# Minibinder variants against a gluconate 2-dehydrogenase subunit 3 family protein

The target is a bacterial gluconate 2-dehydrogenase subunit 3 family protein.

Target sequence: MPVSWSAIGTLAAVALGAWAVRRVWWGYPPAPPDAKVLSRREIAFLAAAADATYPSGGPVPPSGSEAGVPSYADRYVAAVPPGTGLLMRLLFFLVEHATLAFPAPGRGGRRRFSSLSPDQRGAVLEAWGTSSWFPRRLVFSSLRAILTMGYFADPVVLRALDLAPRAIETPVVEADLLYPPIGAPRDAIRHRPGDLSPIGGAPVGPGAPLHPAYREPAS

Starting binder sequence: SKEKELTAKLIKELVDELIEKYELSKDDQLDLKVFAFFANPPVNYTGMSDEQAFDFIRAYAKELKQ

Here is the predicted structure of the unmutated complex.
Amino acid sequence: MPVSWSAIGTLAAVALGAWAVRRVWWGYPPAPPDAKVLSRREIAFLAAAADATYPSGGPVPPSGSEAGVPSYADRYVAAVPPGTGLLMRLLFFLVEHATLAFPAPGRGGRRRFSSLSPDQRGAVLEAWGTSSWFPRRLVFSSLRAILTMGYFADPVVLRALDLAPRAIETPVVEADLLYPPIGAPRDAIRHRPGDLSPIGGAPVGPGAPLHPAYREPAS
Amino acid sequence: SKEKELTAKLIKELVDELIEKYELSKDDQLDLKVFAFFANPPVNYTGMSDEQAFDFIRAYAKELKQ
Repeated sequence: MPVSWSAIGTLAAVALGAWAVRRVWWGYPPAPPDAKVLSRREIAFLAAAADATYPSGGPVPPSGSEAGVPSYADRYVAAVPPGTGLLMRLLFFLVEHATLAFPAPGRGGRRRFSSLSPDQRGAVLEAWGTSSWFPRRLVFSSLRAILTMGYFADPVVLRALDLAPRAIETPVVEADLLYPPIGAPRDAIRHRPGDLSPIGGAPVGPGAPLHPAYREPAS
Repeated sequence: SKEKELTAKLIKELVDELIEKYELSKDDQLDLKVFAFFANPPVNYTGMSDEQAFDFIRAYAKELKQ
């Protein structure tokens, strides 16, 4: 009984399709309950990519996922125009699954990015960033920018990098001792003679107190 | 808005200054420009001040220099 070439081709296409659906959809942890727009798959990718870029125990203590990078990316995508959000989500999908074409070194290197070991994830990202092919470097540059924005947004990271905003003290002049802020009652005068700023006061520097929103909680 | 256009202009000037200051390679210049694009979105969804955006851009440029 002769085997039809179109029957063989159909069976191969069905098997490939089934395998691709299983690869794309299966085995992801549940999304956090506060997720706004990103799927469980995109959040898993971002956690893996953030930890590969900013591992725990480095010069800055929190890892990328501990700093809340996936949650930051979720808020970013929720707020940008839909076209921009789609491009970002396609970028996440591209890097998650491009290991089929650009595998990590070692065993199982063609698994999706979020299923790779930490060392394999680092190697994949390095290969994207050092590729001679410009579009691949642009994808990496865009991914790194998103991950780093989310990392810098964490107050623990900001303090560790000395990037947390300082309290900006408006120079206190003699008029501030006598008058409330415009529109405030007279009892809202908050300054005393000891608050007067030095003439030619220095700009805010590394030793200035942190903005209240970024200070460590009192223990 | 005119406020957003001024911020974008100041960011571009900051990026150009940092490229020159750190003598960044062409690849690092791309990385800094892409980062600056994400640091100033059309709508400020994060509540991040312009000064924080400038500080993030400066910090990223230092990271690229290393």

All structures and effects on binding described here are computed predictions, not measurements.

Step 1. The starting binder's third helix takes D to W at position 55 and F to R at position 56. D55 only grazes target L163, while F56 rests against target M149, F152 and L158. These changes are expected to lower affinity sharply, and neither is kept. W55 meets target P165, but R56 trades its hydrophobic partners for target A153, and binder F35 loses target F152. A charge probably suits this nonpolar patch poorly, though the tryptophan may also contribute.

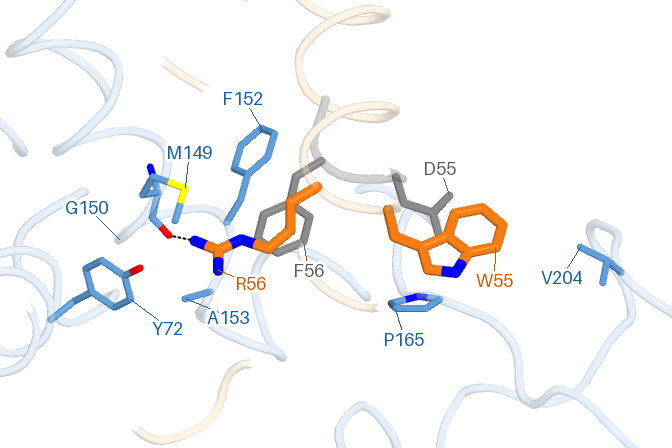
F to R at position 56 and D to W at position 55, with old side chains gray, new ones orange and target residues, including M149, F152, A153 and P165, blue. Dashes in these pictures mark polar contacts in a single prediction; the description keeps to bonds found in a majority of the models.

Step 2. The binder takes Y to H at position 45, in the second helix, and F to I at position 56. Y45 hydrogen-bonds to target Y72 and lies against Y72, Y76 and A79, while F56 covers the patch around target F152. The predicted outcome for binding is little change, so the starting design stays. H45 touches target Y72, R75 and Y76 without the hydrogen bond, and I56 keeps only target F152. A ring at 45 and a hydrophobic side chain at 56 seem to preserve enough packing.

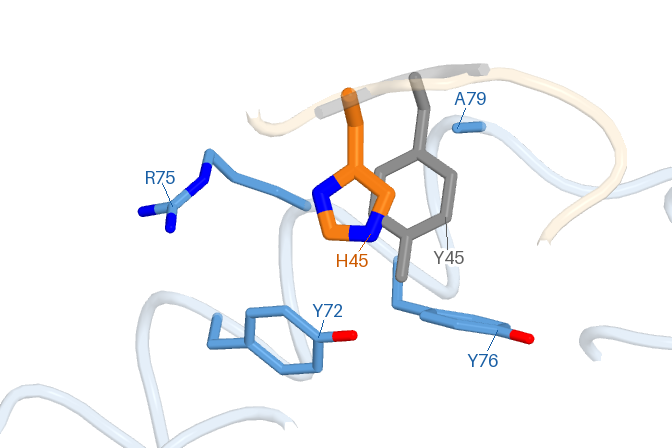
Y to H at position 45, with target Y72, R75, Y76 and A79.

Step 3. The change is P to A at position 42, a second-helix site with no lasting target contact. The result is probably a better binder, and it becomes the best design so far. A42 has no lasting contact either, so contacts do not explain the gain. Alanine may steady the helix by supplying the backbone NH that proline lacks.

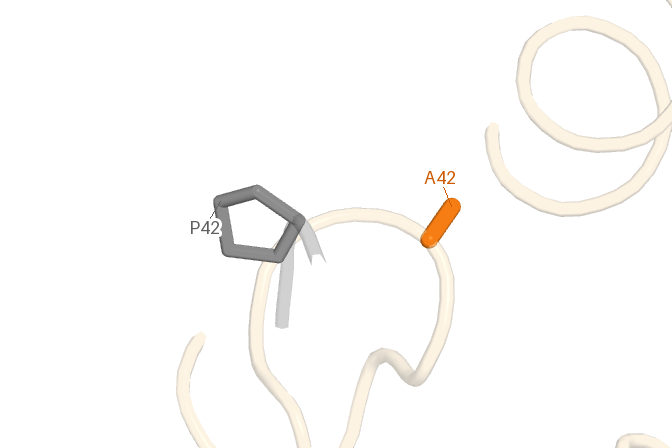
P to A at position 42, with no target residue near enough to be drawn.

Step 4. The third helix takes F to D at position 56 and K to R at position 62. In the best design so far, F56 touches target F152 and L158, and K62 has no regular partner. With these changes, the binder is expected to bind far less tightly, and both are dropped. The variant cannot be placed reliably on the target, plausibly because aspartate is costly to bury against nonpolar side chains.

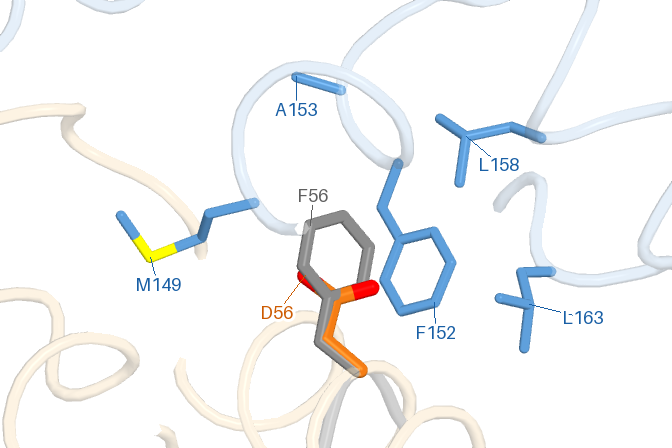
F to D at position 56, overlaid beside target M149, F152, L158 and L163.

Step 5. The change is F to P at position 35, where the ring reaches from the second helix to target A145, T148, M149 and F152. Proline here is expected to lower affinity greatly and is not kept. No dependable bound arrangement emerges. The change removes a broad hydrophobic contact and probably distorts the helix as well.

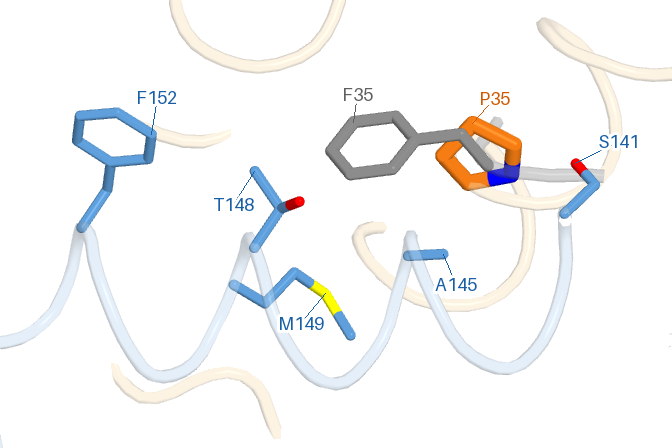
F to P at position 35, with target A145, T148, M149 and F152.

Step 6. A single change is made to the binder: F to D at position 56, replacing the ring that meets target F152 and L158. The predicted outcome is a steep decline in binding, so F56 stays. The binder's placement is again uncertain. Aspartate alone is enough to account for step 4, likely because a short, charged side chain cannot cover this greasy surface.

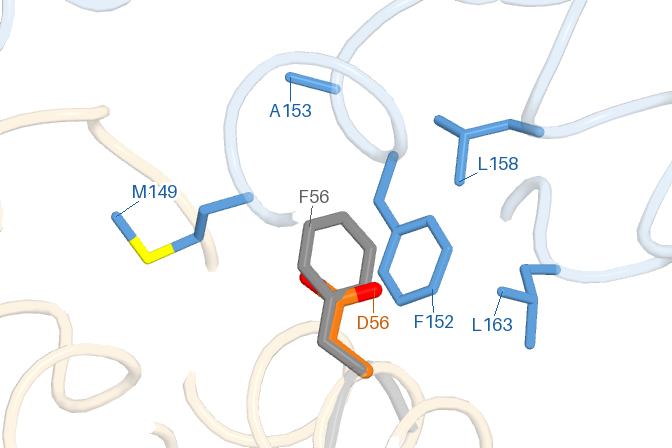
F to D at position 56, overlaid near target F152, A153 and L158.

Step 7. The second helix takes F to I at position 38 and A to E at position 39. F38 makes a backbone hydrogen bond to target Y76 and nestles among Y76, M88, S142, A145 and I146, while A39 brushes target M149. This is probably a much worse binder, and it is set aside. With no trustworthy complex to inspect, the cause could be the lost ring, a charge next to methionine, or both.

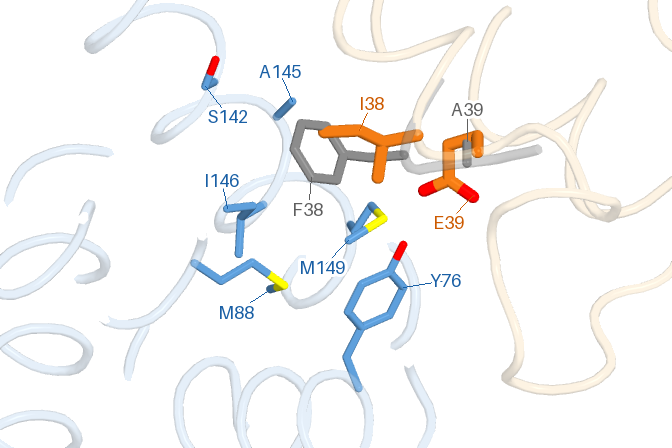
F to I at position 38 and A to E at position 39, with target Y76, M88, I146 and M149.

Step 8. The changes are V to E at position 34, in the second helix, and F to D at position 56. V34 sits against target S141 and S142, and F56 against target F152 and L158. With this pair, the binder is expected to bind far more weakly, and neither is kept. It finds no convincing position on the target. Because D56 does this by itself, the effect of E34 remains unknown.

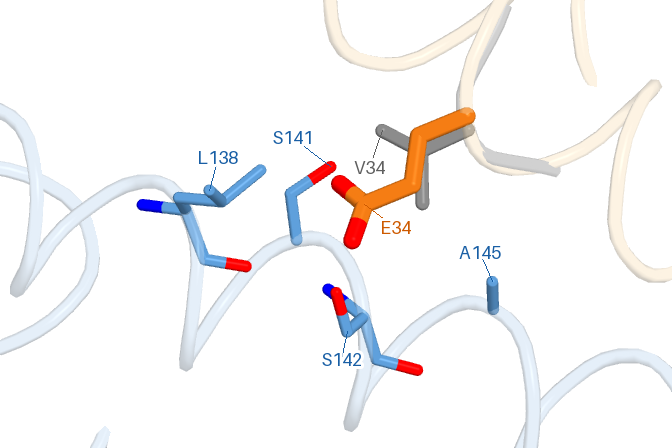
V to E at position 34, overlaid beside target L138, S141, S142 and A145.

Step 9. The third helix takes K to R at position 62 and E to M at position 63. K62 has no steady partner, and E63 only skims target Y54, R144, T148 and F152. The pair is expected to raise affinity and joins A42 in the best design so far. The binder shifts: R62 lies along target L163 and hydrogen-bonds to its backbone, M63 meets target F152 and L163, and binder Y60 gains target F152. Fuller coverage of this hydrophobic area may explain the gain, though neither change can be credited alone.

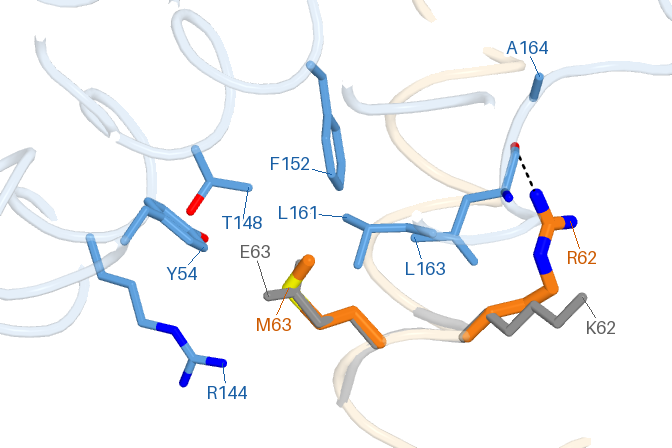
E to M at position 63 and K to R at position 62, with target R144, T148, F152 and L163.

Step 10. The binder takes F to K at position 56 and R to K at position 62. F56 now touches target F152, A153 and L158, and R62 holds target L163. The predicted outcome for binding is a large decline, and both are discarded. In a shifted complex, K56 forms a salt bridge with target D162, while K62 has no lasting contact. The new charge pair apparently cannot replace the lost packing and hydrogen bond.

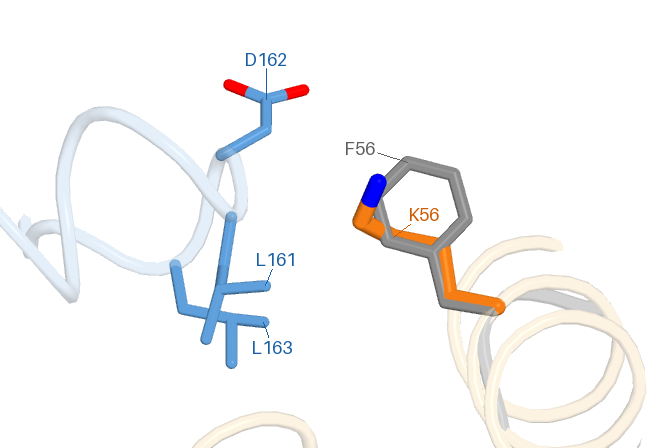
F to K at position 56, with target L161, D162 and L163.

Step 11. The changes are L to D at position 30, in the second helix, and E to K at position 51, in the third. L30 leans on target F134, and E51 has no consistent contact. The variant is probably a worse binder and is not carried forward. D30 loses the contact, and K51 hardly reaches target H211. Losing leucine's packing against an aromatic ring is the likelier cause.

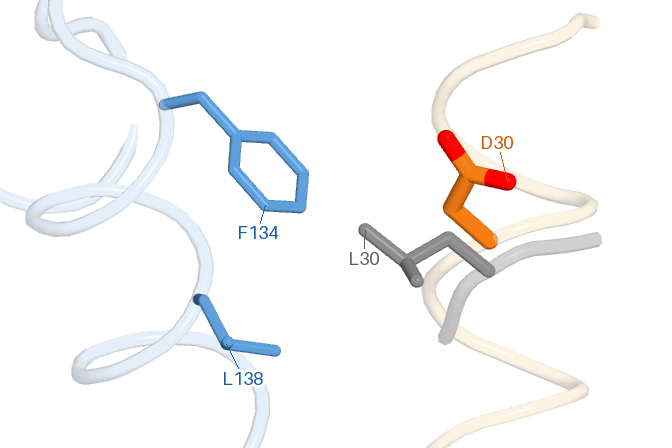
L to D at position 30, with target F134 and L138.

Step 12. The second helix takes V to F at position 34 and A to W at position 39. V34 contacts target S141 and S142, and A39 contacts target M149. With both changes, the binder is expected to bind much less tightly, so neither stays. W39 still meets target M149, but F34 moves to target L138, and the shifted binder loses the hydrogen bond from D31 to target S141. One or both rings may be too bulky for this close-fitting face.

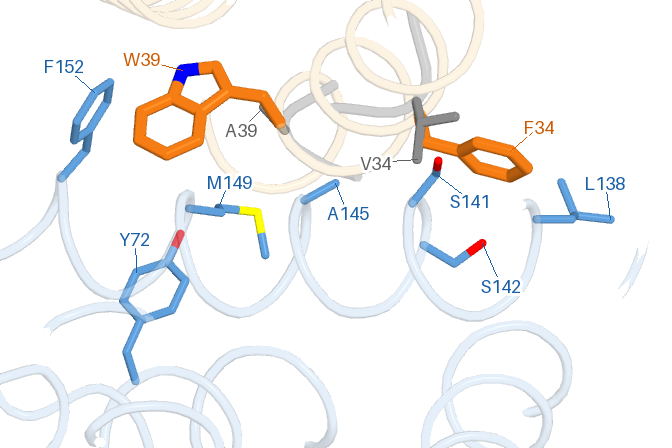
V to F at position 34 and A to W at position 39, with target L138, S141, S142 and M149.

Step 13. The second helix takes D to A at position 31 and Y to A at position 45. D31 hydrogen-bonds to target S141 and forms a salt bridge with target R144, while Y45 now rests on target A79. The two alanines are expected to leave affinity about intact and are not adopted. A45 still reaches target A79, whereas A31 scarcely meets its former partners. Those polar bonds may do little more than repay the cost of shedding water.

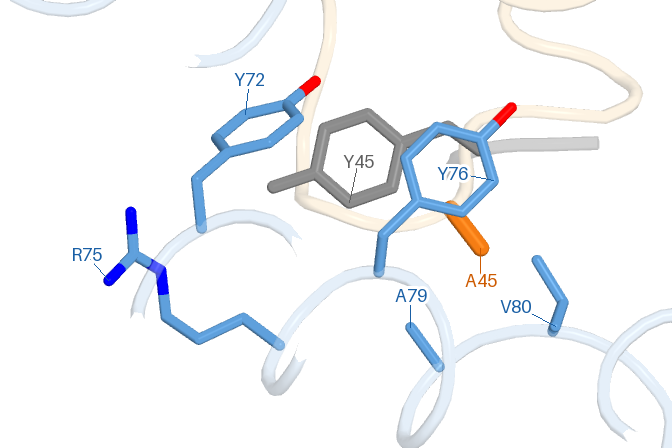
Y to A at position 45, with target Y72, Y76, A79 and V80.

Step 14. Two changes are made to the second helix: D to Y at position 27 and A to V at position 39. D27 lightly touches target R137, and A39 sits on target M149. The predicted outcome for binding is essentially no change, and the best design so far stands. Y27 lies against target R137 and hydrogen-bonds to the backbone of target S131, while V39 keeps target M149. The added contacts bring no clear benefit, perhaps because position 27 is at the rim of the interface.

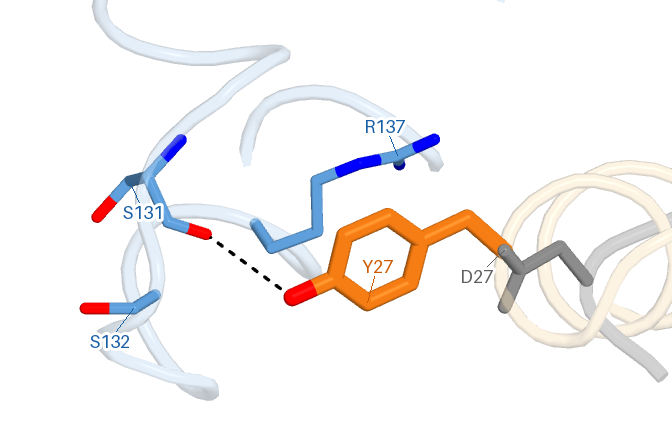
D to Y at position 27, with target S131, S132 and R137.

Step 15. The changes are A to I at position 39 and D to G at position 55. A39 touches target M149, and D55 touches target P165. This is probably a better binder, and both changes are carried forward. I39 stays on target M149, while G55 nearly loses target P165. The binder resettles, bringing F38 onto target M149 and both P41 and A42 onto target Y76, although M63 leaves target L163. The new seating may be what helps, and either change could produce it.

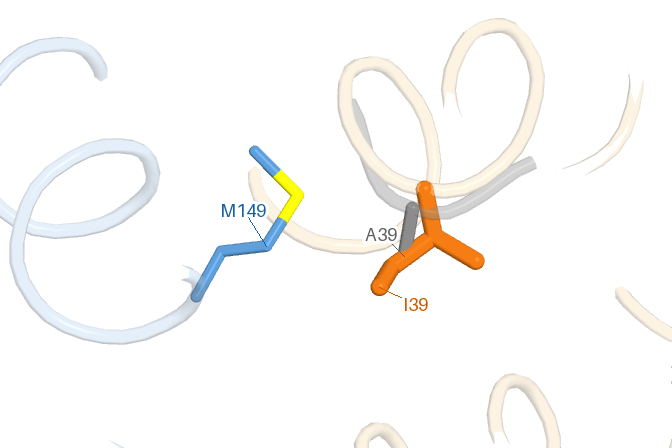
A to I at position 39, with target M149.

Step 16. The changes are P to Q at position 41, in the second helix, and Q to E at position 52, in the third. P41 rests on target Y76, and Q52 grazes target Y214. With these changes, the binder is expected to bind about as tightly, and they are not kept. E52 touches target H211 and Y214 and hydrogen-bonds to the latter, but Q41 only brushes target Y76, and binder A42 loses it. Gains in one area may offset losses in the other.

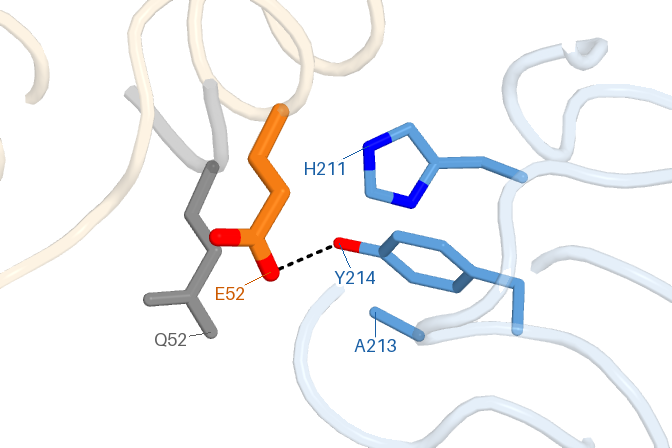
Q to E at position 52, with target H211, A213 and Y214.

The best design overall is that of step 15, predicted to bind far better than the start, with a confidently modelled interface. It carries A to I at position 39, P to A at position 42, D to G at position 55, K to R at position 62 and E to M at position 63.

Final binder sequence: SKEKELTAKLIKELVDELIEKYELSKDDQLDLKVFAFFINPAVNYTGMSDEQAFGFIRAYARMLKQ

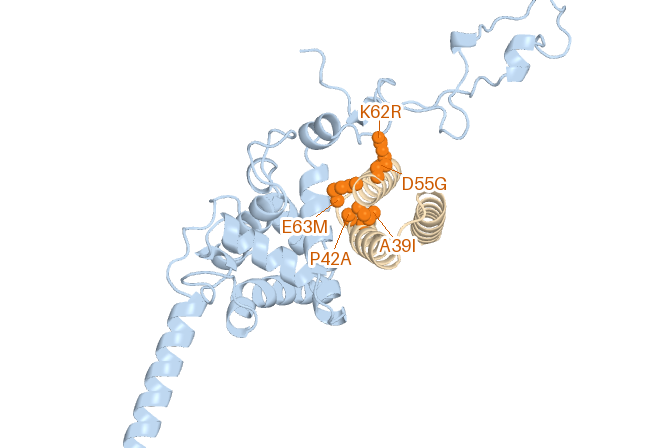
The whole final complex, with the target pale blue, the binder pale orange and side chains that differ from the start as orange spheres.

The predictions favor a binder with a broad hydrophobic face. Its F35 and F38 cover the target helix around A145 and M149, while its F56, A59 and Y60 surround target F152. Binder position 56 calls for a nonpolar side chain: isoleucine appears tolerated, but every variant with a charge there fares far worse. Alanine is favored over proline at 42. On the evidence of paired changes, the predictions also favor leucine at 30, valine at 34, isoleucine at 39 with glycine at 55, and methionine at 63 with an arginine at 62 that reaches the target backbone near D162 and L163. Binder positions 27, 31, 41, 45 and 52 look more forgiving. The predictions argue most clearly against charge at 56 and proline at 35, and more tentatively against aspartate at 30, bulky rings at 34 and 39 together, and isoleucine at 38 combined with glutamate at 39.